# Varying a minibinder against a bacterial WGR domain-containing protein

The surface covered by this minibinder is a stretch of beta sheet rich in aromatic side chains, bordered by loops and by helical residues that are often charged. It belongs to a bacterial WGR domain-containing protein, and the sequence shown may be just one domain of it. All structures and changes in binding described here were computed from predicted interfaces, and none was measured.

Target sequence: MAKRRRYLTARLPDGYVKTIGPTASPFTHYWRIVATLANGKTEVFWGHTATLAEAKRKRLALDDAARQRGWRDHRFEIVALEASDTPPE

Starting binder, 91 residues: SDEPAILFQAELFMEAIEDMLDEHPLTEEQAADPVDYFVDDFEEFIRGRRLSRRVRRLRRAFRRARRLARAGRLRALRRLVRRVHRALRRS

Modelled complex:
Amino acid sequence: MAKRRRYLTARLPDGYVKTIGPTASPFTHYWRIVATLANGKTEVFWGHTATLAEAKRKRLALDDAARQRGWRDHRFEIVALEASDTPPE
Amino acid sequence: SDEPAILFQAELFMEAIEDMLDEHPLTEEQAADPVDYFVDDFEEFIRGRRLSRRVRRLRRAFRRARRLARAGRLRALRRLVRRVHRALRRS
């Protein structure tokens, strides 16, 4: 199955924007973790998923992983990707 | 050291590639595109960081995954990704 190539943009509530593309990839959602690790350093991890359900499963698995790794805190966010035929500015 | 964060992000990307291959039926022609973006994201994550020998080997594994995907070698891609992902879970 070939999807039309398009740009896929994540826009998060804090104003962060990330775009990938042009792509025919079946991604529909972006997730991001902003974490304070056990050593106090802030890190940002992220990924893309083909479905919302995959992103929700990732949230559950990552909450558990954060606990196992001793992170001081973390915030997990999921947003739907916005499709566009032209690169956003 | 940034190595623990790099290994964690790599684990997440390898898991994502494995999940994509398992849950989304891609043609050989379709596989290269999403793998390209996972590899680009890993390169973005490590940009500007000091890289150990282990991380340099990991970067080569990501680049090999891209080559396999571009060649349509989906069984080989899956084997590589599973092997790397398993190794990362052990770290």

Each step made one or more replacements in the incumbent, the best design up to that point, and was compared with it. Residues of the target are always identified as such, and all others belong to the binder.

## Step 1: L12I

L12, in the binder's first helix, rested against target W31 and L62. It was replaced by its isomer, isoleucine.

The variant ranked far better and became the incumbent. I12 kept only the contact with target W31, while Q9 gained packing against target W46 and Q30 against target A24. Salt bridges from E11 and E44 were lost. Isoleucine branches close to the backbone and may have changed how the helix sat in this design, but the contacts do not explain so large a gain.

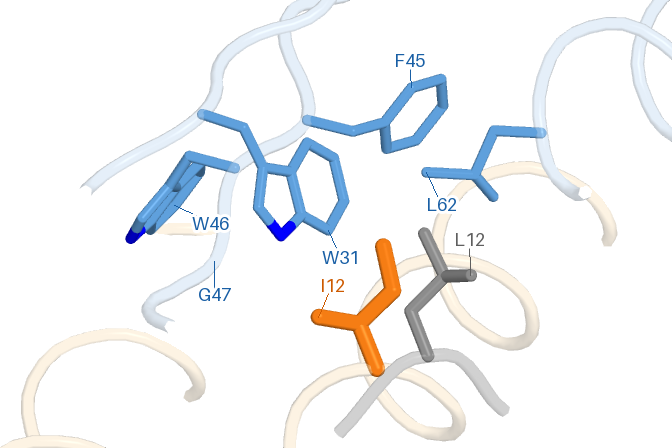
L12I near target W31, F45 and L62, with the old side chain in gray, the new one in orange and target residues in blue. In every panel, a dashed line is a polar contact in that particular model; the discussion ignores those that don't recur across predictions.

## Step 2: I12F

I12, which touched target W31, was exchanged for phenylalanine.

This design ranked worse, so isoleucine stayed. F12 reached target K58 and L62 as well as target W31. Touching more residues need not mean fitting better, and the ring was perhaps too bulky for this space.

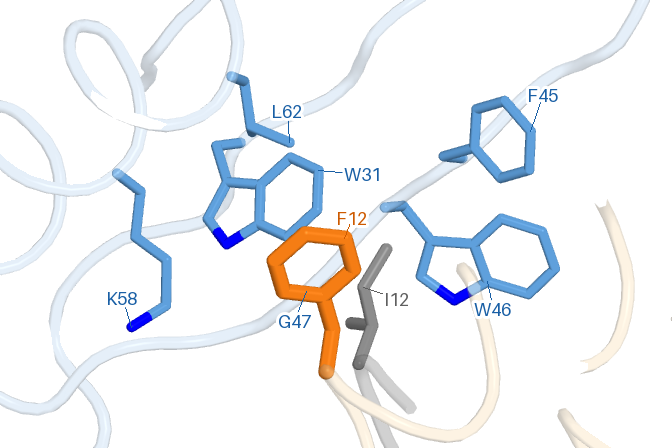
I12F among target W31, F45, K58 and L62.

## Step 3: F8V + D33S + F45L

F8 lay against target F45, L62, R69 and W71. In the second helix, D33 formed a salt bridge with target R5 and contacted target T23 and A24, while the binder's own F45 met target F45 and W46. They became valine, serine and leucine, respectively.

The combination ranked far worse and was dropped. V8 retained only target F45, S33 merely grazed target P22 and T23, and L45 had no lasting contact. Thinning the interface in three places probably cost too much, although no single replacement can be blamed.

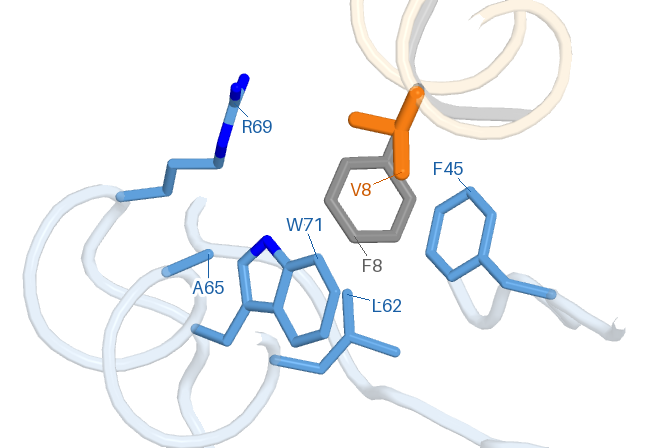
F8V facing target F45, L62, A65, R69 and W71.

## Step 4: Q9A + P34T + Y37T

Q9 packed against target F45 and W46 and hydrogen-bonded to the latter's backbone. In the second helix, P34 touched target F27, and Y37 lay along target I20 to P22, making backbone hydrogen bonds. Alanine replaced the glutamine, and threonine replaced the other two.

Ranking better, this variant took over as the incumbent. A9 still touched target F45. T34 kept target F27 and added a hydrogen bond to target S25, and T37 settled against target F27 and H48. E11 also regained its salt bridge with target R69. Threonine offers both a methyl and a hydroxyl group, which may suit this mixed aromatic and polar patch, but the gain belongs to the three replacements together.

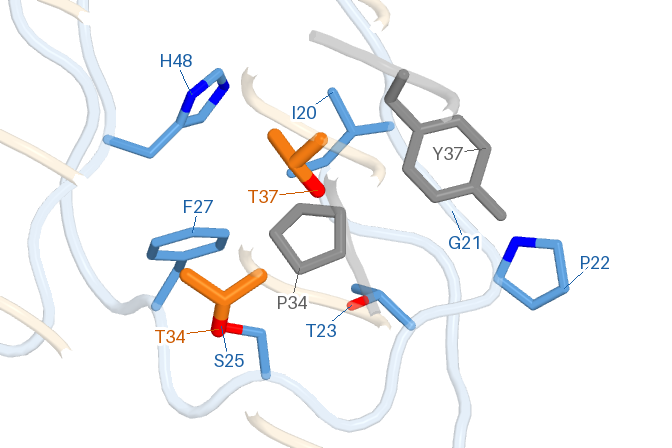
Y37T and P34T with target I20, S25, F27 and H48.

## Step 5: F8L

Leucine was tried in place of F8, whose ring now contacted target F45, L62, A65, R69 and W71.

The two designs ranked about the same, and F8 was retained. L8 held on to target F45, R69 and W71, though E11 lost its salt bridge. A medium-sized hydrophobic side chain apparently covered enough of this patch.

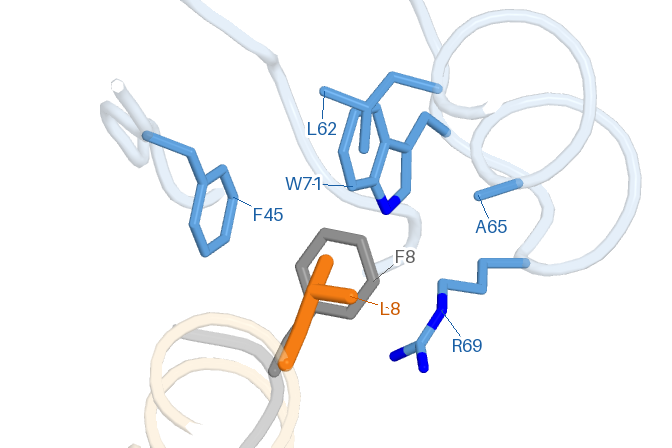
F8L beside target F45, L62, R69 and W71.

## Step 6: A5L + A9Q + Q30E

A5, next to target E43, became leucine, and A9, next to target F45, returned to glutamine. Q30, which touched target P26 and hydrogen-bonded to the backbone of target A24, became glutamate.

The ranking hardly moved, leaving the incumbent in place. L5 added target L37 and F45, and Q9 recovered its bond to the backbone of target W46. However, E30 lacked the old hydrogen bond, and D2 lost a salt bridge with target K41. Gains and losses may have cancelled.

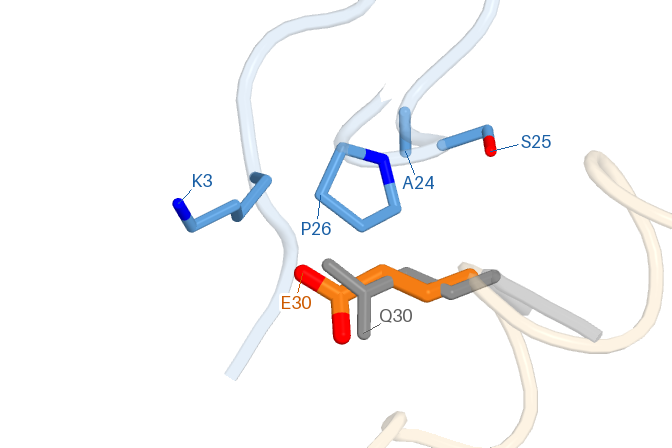
Q30E alongside target A24, S25 and P26.

## Step 7: D2A + A9M + E44L

D2 paired with target K41 but also sat near the like charge of target E43. A9 touched target F45, and E44 paired with target K18 while leaning on target W46. Alanine, methionine and leucine took their respective places.

This set ranked level with the incumbent and was not kept. A2 made no stable contact, M9 reached target F45 and W46, and L44 stayed against target W46. Added packing and relief of repulsion could have offset the two missing salt bridges.

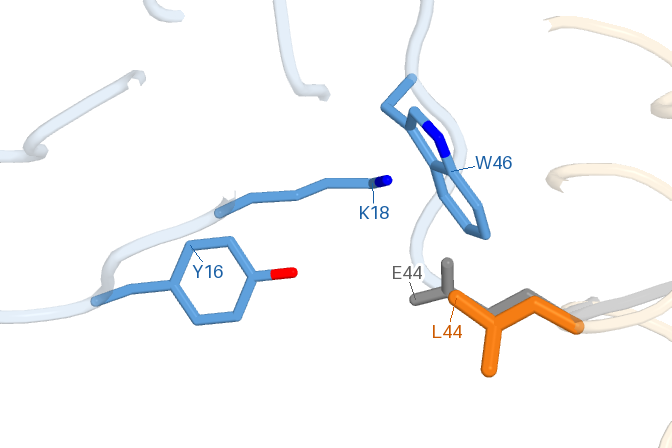
E44L near target Y16, K18 and W46.

## Step 8: D33H

Histidine replaced D33, the aspartate that paired with target R5 and contacted target T23 and A24.

The variant ranked neither better nor worse, so D33 remained. H33 packed against target R5 and T23 and preserved the hydrogen bond to the backbone of target A24. Nearby, E29 gained a salt bridge with target R4. A negative charge at position 33 seemed dispensable under these conditions.

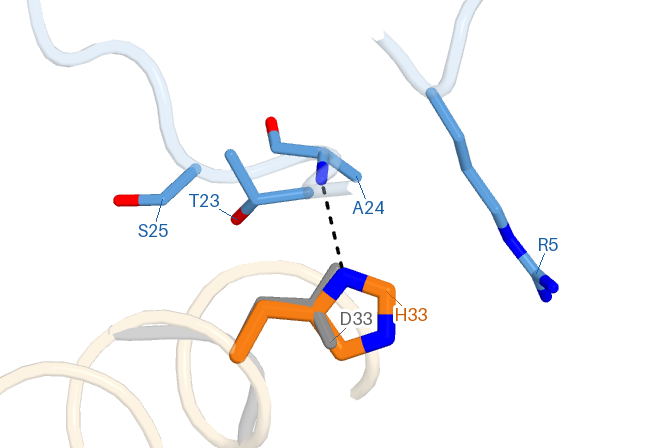
D33H with target R5, T23 and A24.

## Step 9: F13W

F13, in the first helix, lay against target W46 and was enlarged to tryptophan.

No real change in rank followed, and the incumbent stood. W13 kept the packing and added a hydrogen bond to the backbone of target W46, but F38 and D41 lost their contacts with target H48. The larger ring may have traded one interaction for others.

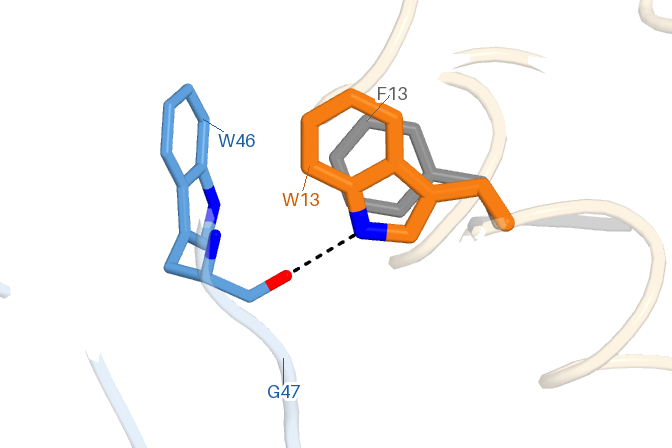
F13W next to target W46 and G47.

## Step 10: I12L + M20L + Q30E

I12, by now touching target W31 and F45, went back to leucine. M20, which contacted target P26, F27 and A50, also became leucine, and Q30, beside target A24 and P26, became glutamate.

The result ranked on a par with the incumbent and was set aside. L12 met target F45 and L62, L20 kept only target F27, and E30 kept only target A24. The contacts do not explain why undoing step 1 cost so little. The advantage of isoleucine may depend on the surrounding sequence, which had changed both here and in step 4.

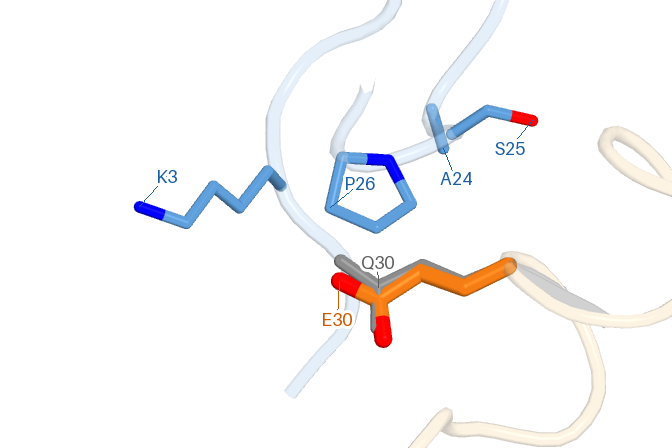
Q30E by target K3, A24 and P26.

## Step 11: F8M + A9M + E23N

Methionine replaced both F8, in the patch around target F45 and W71, and A9, on target F45. Asparagine replaced E23, which paired with target R57 close to the like charge of target E54.

Together they ranked about even with the incumbent, which was kept. M8 touched target F45, R69 and W71, much as leucine had, and M9 spanned target F45 and W46. N23 only brushed target E54. Removing its charge took away an attraction and a repulsion at once, plausibly with little net effect.

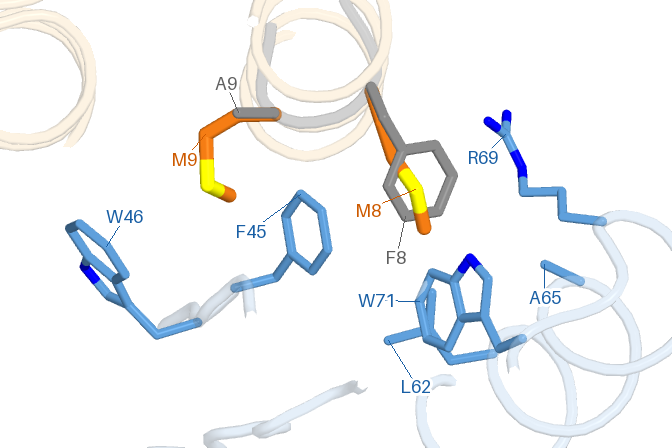
F8M and A9M against target F45, W46, R69 and W71.

## Step 12: F13Y

F13, the neighbor of target W46, was given a hydroxyl group by replacement with tyrosine.

Its rank was essentially unchanged, and phenylalanine stayed. Like tryptophan, Y13 packed against target W46 and bonded to its backbone, while F38 lost touch with target H48. A new hydrogen bond must repay the cost of displacing water, which may be why it brought no advantage.

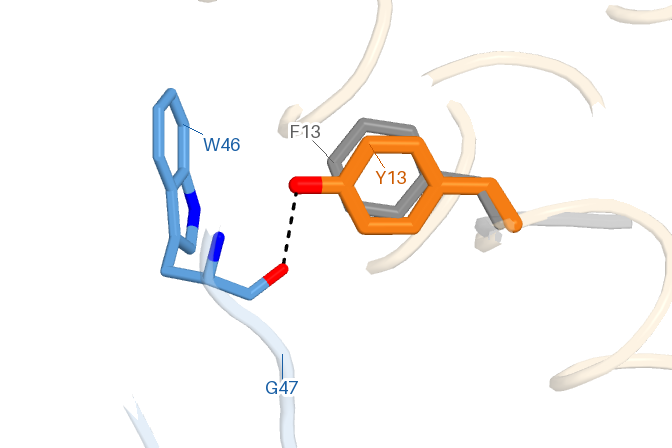
F13Y beside target W46 and G47.

## Step 13: D41S

D41, in the second helix, formed a salt bridge with target K18 and hydrogen bonds with target W46 and H48. It was shortened to serine.

The serine variant ranked much like the incumbent and was not adopted. S41 kept only the hydrogen bond and packing with target W46, suggesting that the other two links contributed little overall.

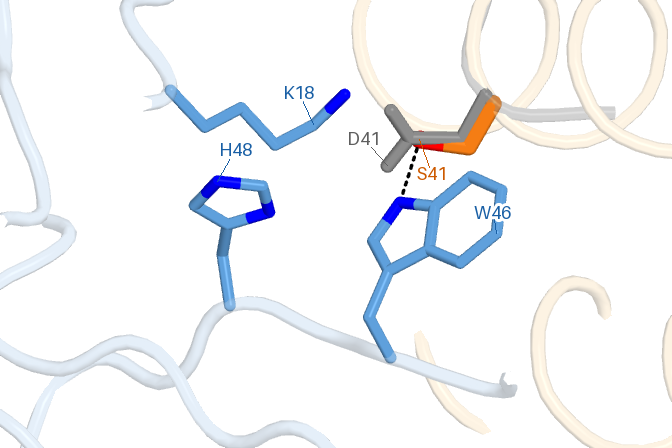
D41S among target K18, W46 and H48.

## Step 14: F13Q + H24R + L58I

F13, on target W46, became glutamine. H24, a loop residue that touched target A50 and hydrogen-bonded to target E54, became arginine. L58, in the third helix and without a regular target contact, became isoleucine.

The ranking was a near tie, so nothing was carried forward. Q13 exchanged packing for a hydrogen bond to the backbone of target W46. R24 stayed on target A50 and formed a salt bridge with target E54, and I58 remained out of contact. The new interactions were probably worth about as much as the old.

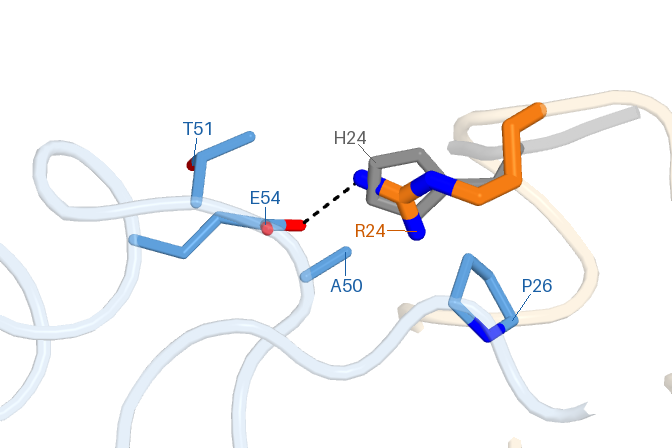
H24R near target P26, A50 and E54.

## Step 15: E15D + E29S + F45A

E15 paired with target K58, E29 paired with target R5 and touched target A24, and binder F45 rested on target F45 and W46. They were shortened to aspartate, serine and alanine, respectively.

The trimmed design ranked roughly equal to the incumbent and did not displace it. D15 preserved its salt bridge, whereas S29 scarcely reached target R5 and A45 only skimmed target W46. The binder's ring at position 45 thus appeared optional, at least in this background.

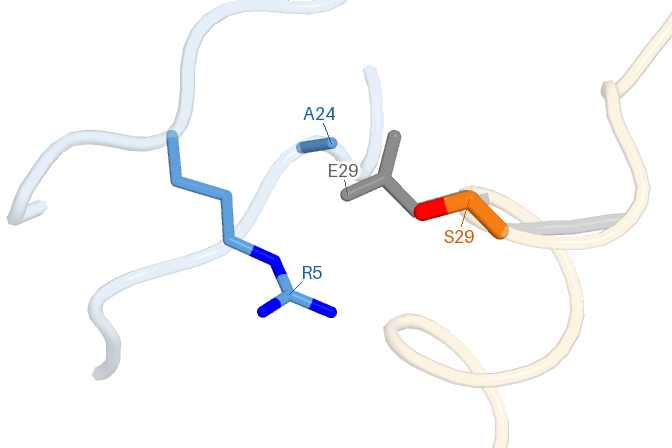
E29S with target R5 and A24.

## Step 16: E29Q

E29, with its salt bridge to target R5, was changed on its own to glutamine, which is similar in shape but neutral.

This made no appreciable difference to the rank, and E29 stayed. Q29 lost the salt bridge but still lay against target R5 and A24. D33 also paired with that arginine, perhaps making a second acid redundant.

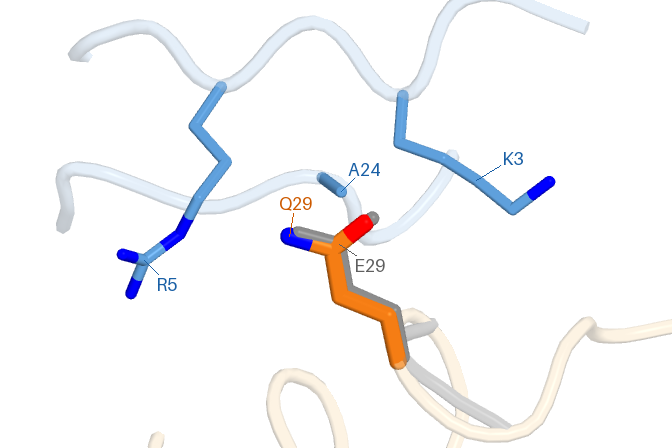
E29Q beside target K3, R5 and A24.

## Step 17: R49H

R49, in the loop after the second helix, formed a salt bridge with target E43. Histidine took its place.

The designs ranked alike, and arginine was retained. H49 had no persistent contact with the target. Salt bridges exposed to water often contribute little, and this may have been one of them.

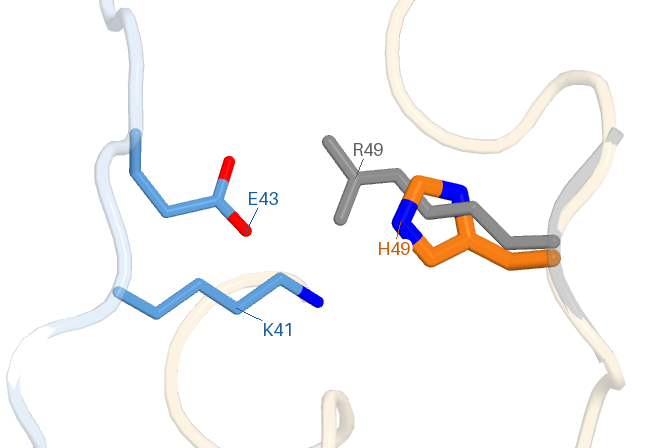
R49H near target K41 and E43.

## Step 18: E15Q

Glutamine replaced E15, the first-helix partner of target K58.

The neutral variant ranked about where the incumbent did and was not taken further. Q15 made only glancing contact with target K58, so the charge pair preserved in step 15 seemed unnecessary as well.

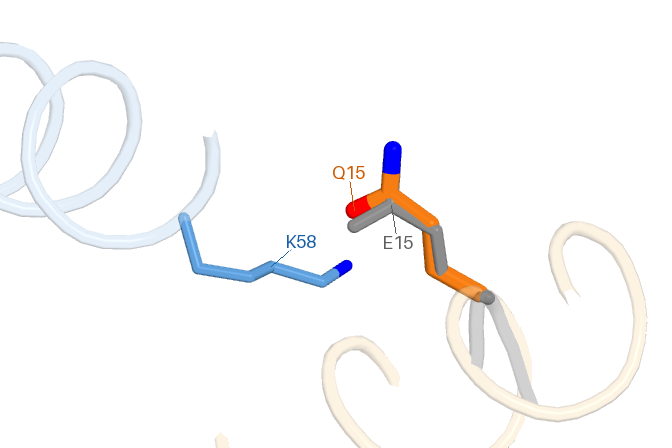
E15Q opposite target K58.

## Step 19: I12V

I12, in contact with target W31 and F45, was replaced by valine, which is one carbon smaller.

Valine ranked about as well as isoleucine, and the incumbent remained. V12 lost target F45 but kept target W31. The two side chains share a branch near the backbone, which may have let them sit similarly.

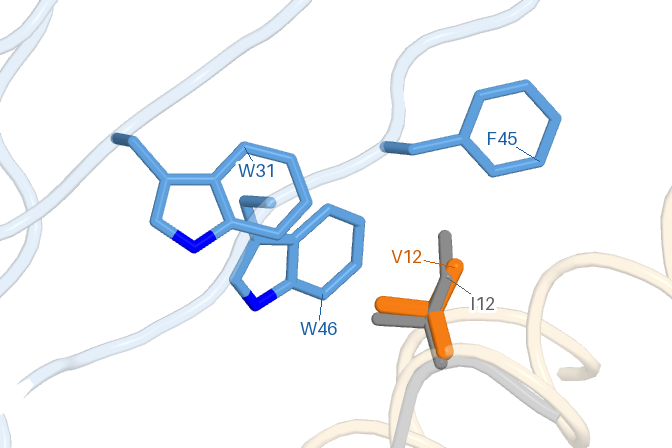
I12V against target W31, F45 and W46.

## The resulting design

The best design overall was the incumbent from step 4, carrying Q9A + L12I + P34T + Y37T. It ranked far better than the start, and its interface was predicted with confidence.

Final sequence: SDEPAILFAAEIFMEAIEDMLDEHPLTEEQAADTVDTFVDDFEEFIRGRRLSRRVRRLRRAFRRARRLARAGRLRALRRLVRRVHRALRRS

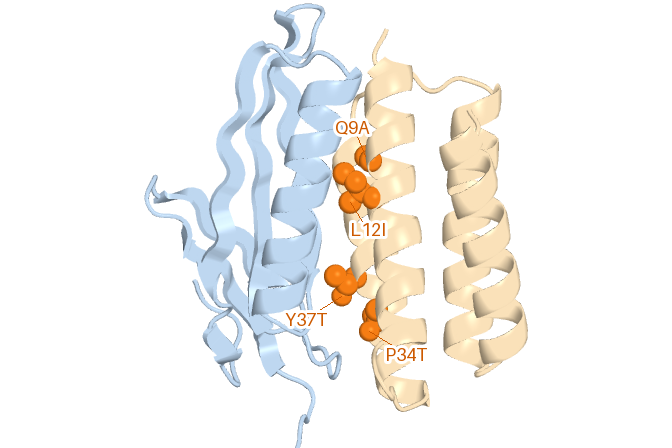
The whole final complex, with the target in pale blue, the binder in pale orange and the side chains that differ from the start as orange spheres.

## What this target wants from a binder

The predictions favored hydrophobic side chains on the first helix, facing target W31, F45 and W71. Position 12 did well with compact isoleucine or valine. Leucine ranked far worse than isoleucine in the starting background, though it was tolerated in a later combination. Position 8 accepted phenylalanine or leucine, and methionine within a combination. Position 13 could meet target W46 with any of three aromatic side chains or, alongside other replacements, with glutamine.

On the second helix, the favored design placed threonines at positions 34 and 37, against target S25, F27 and H48, although their benefit was seen only together with Q9A. At position 41, either aspartate or serine supplied a hydrogen bond to target W46. Individual salt bridges from positions 15, 29, 33, 41 and 49 mattered little to predicted binding, and an extra hydrogen bond from position 13 brought no gain.

The predictions argued against a bulky phenylalanine at position 12, and against shrinking positions 8, 33 and 45 together. Overall, they favored side chains that fit the target's aromatic surface over those that simply added contacts.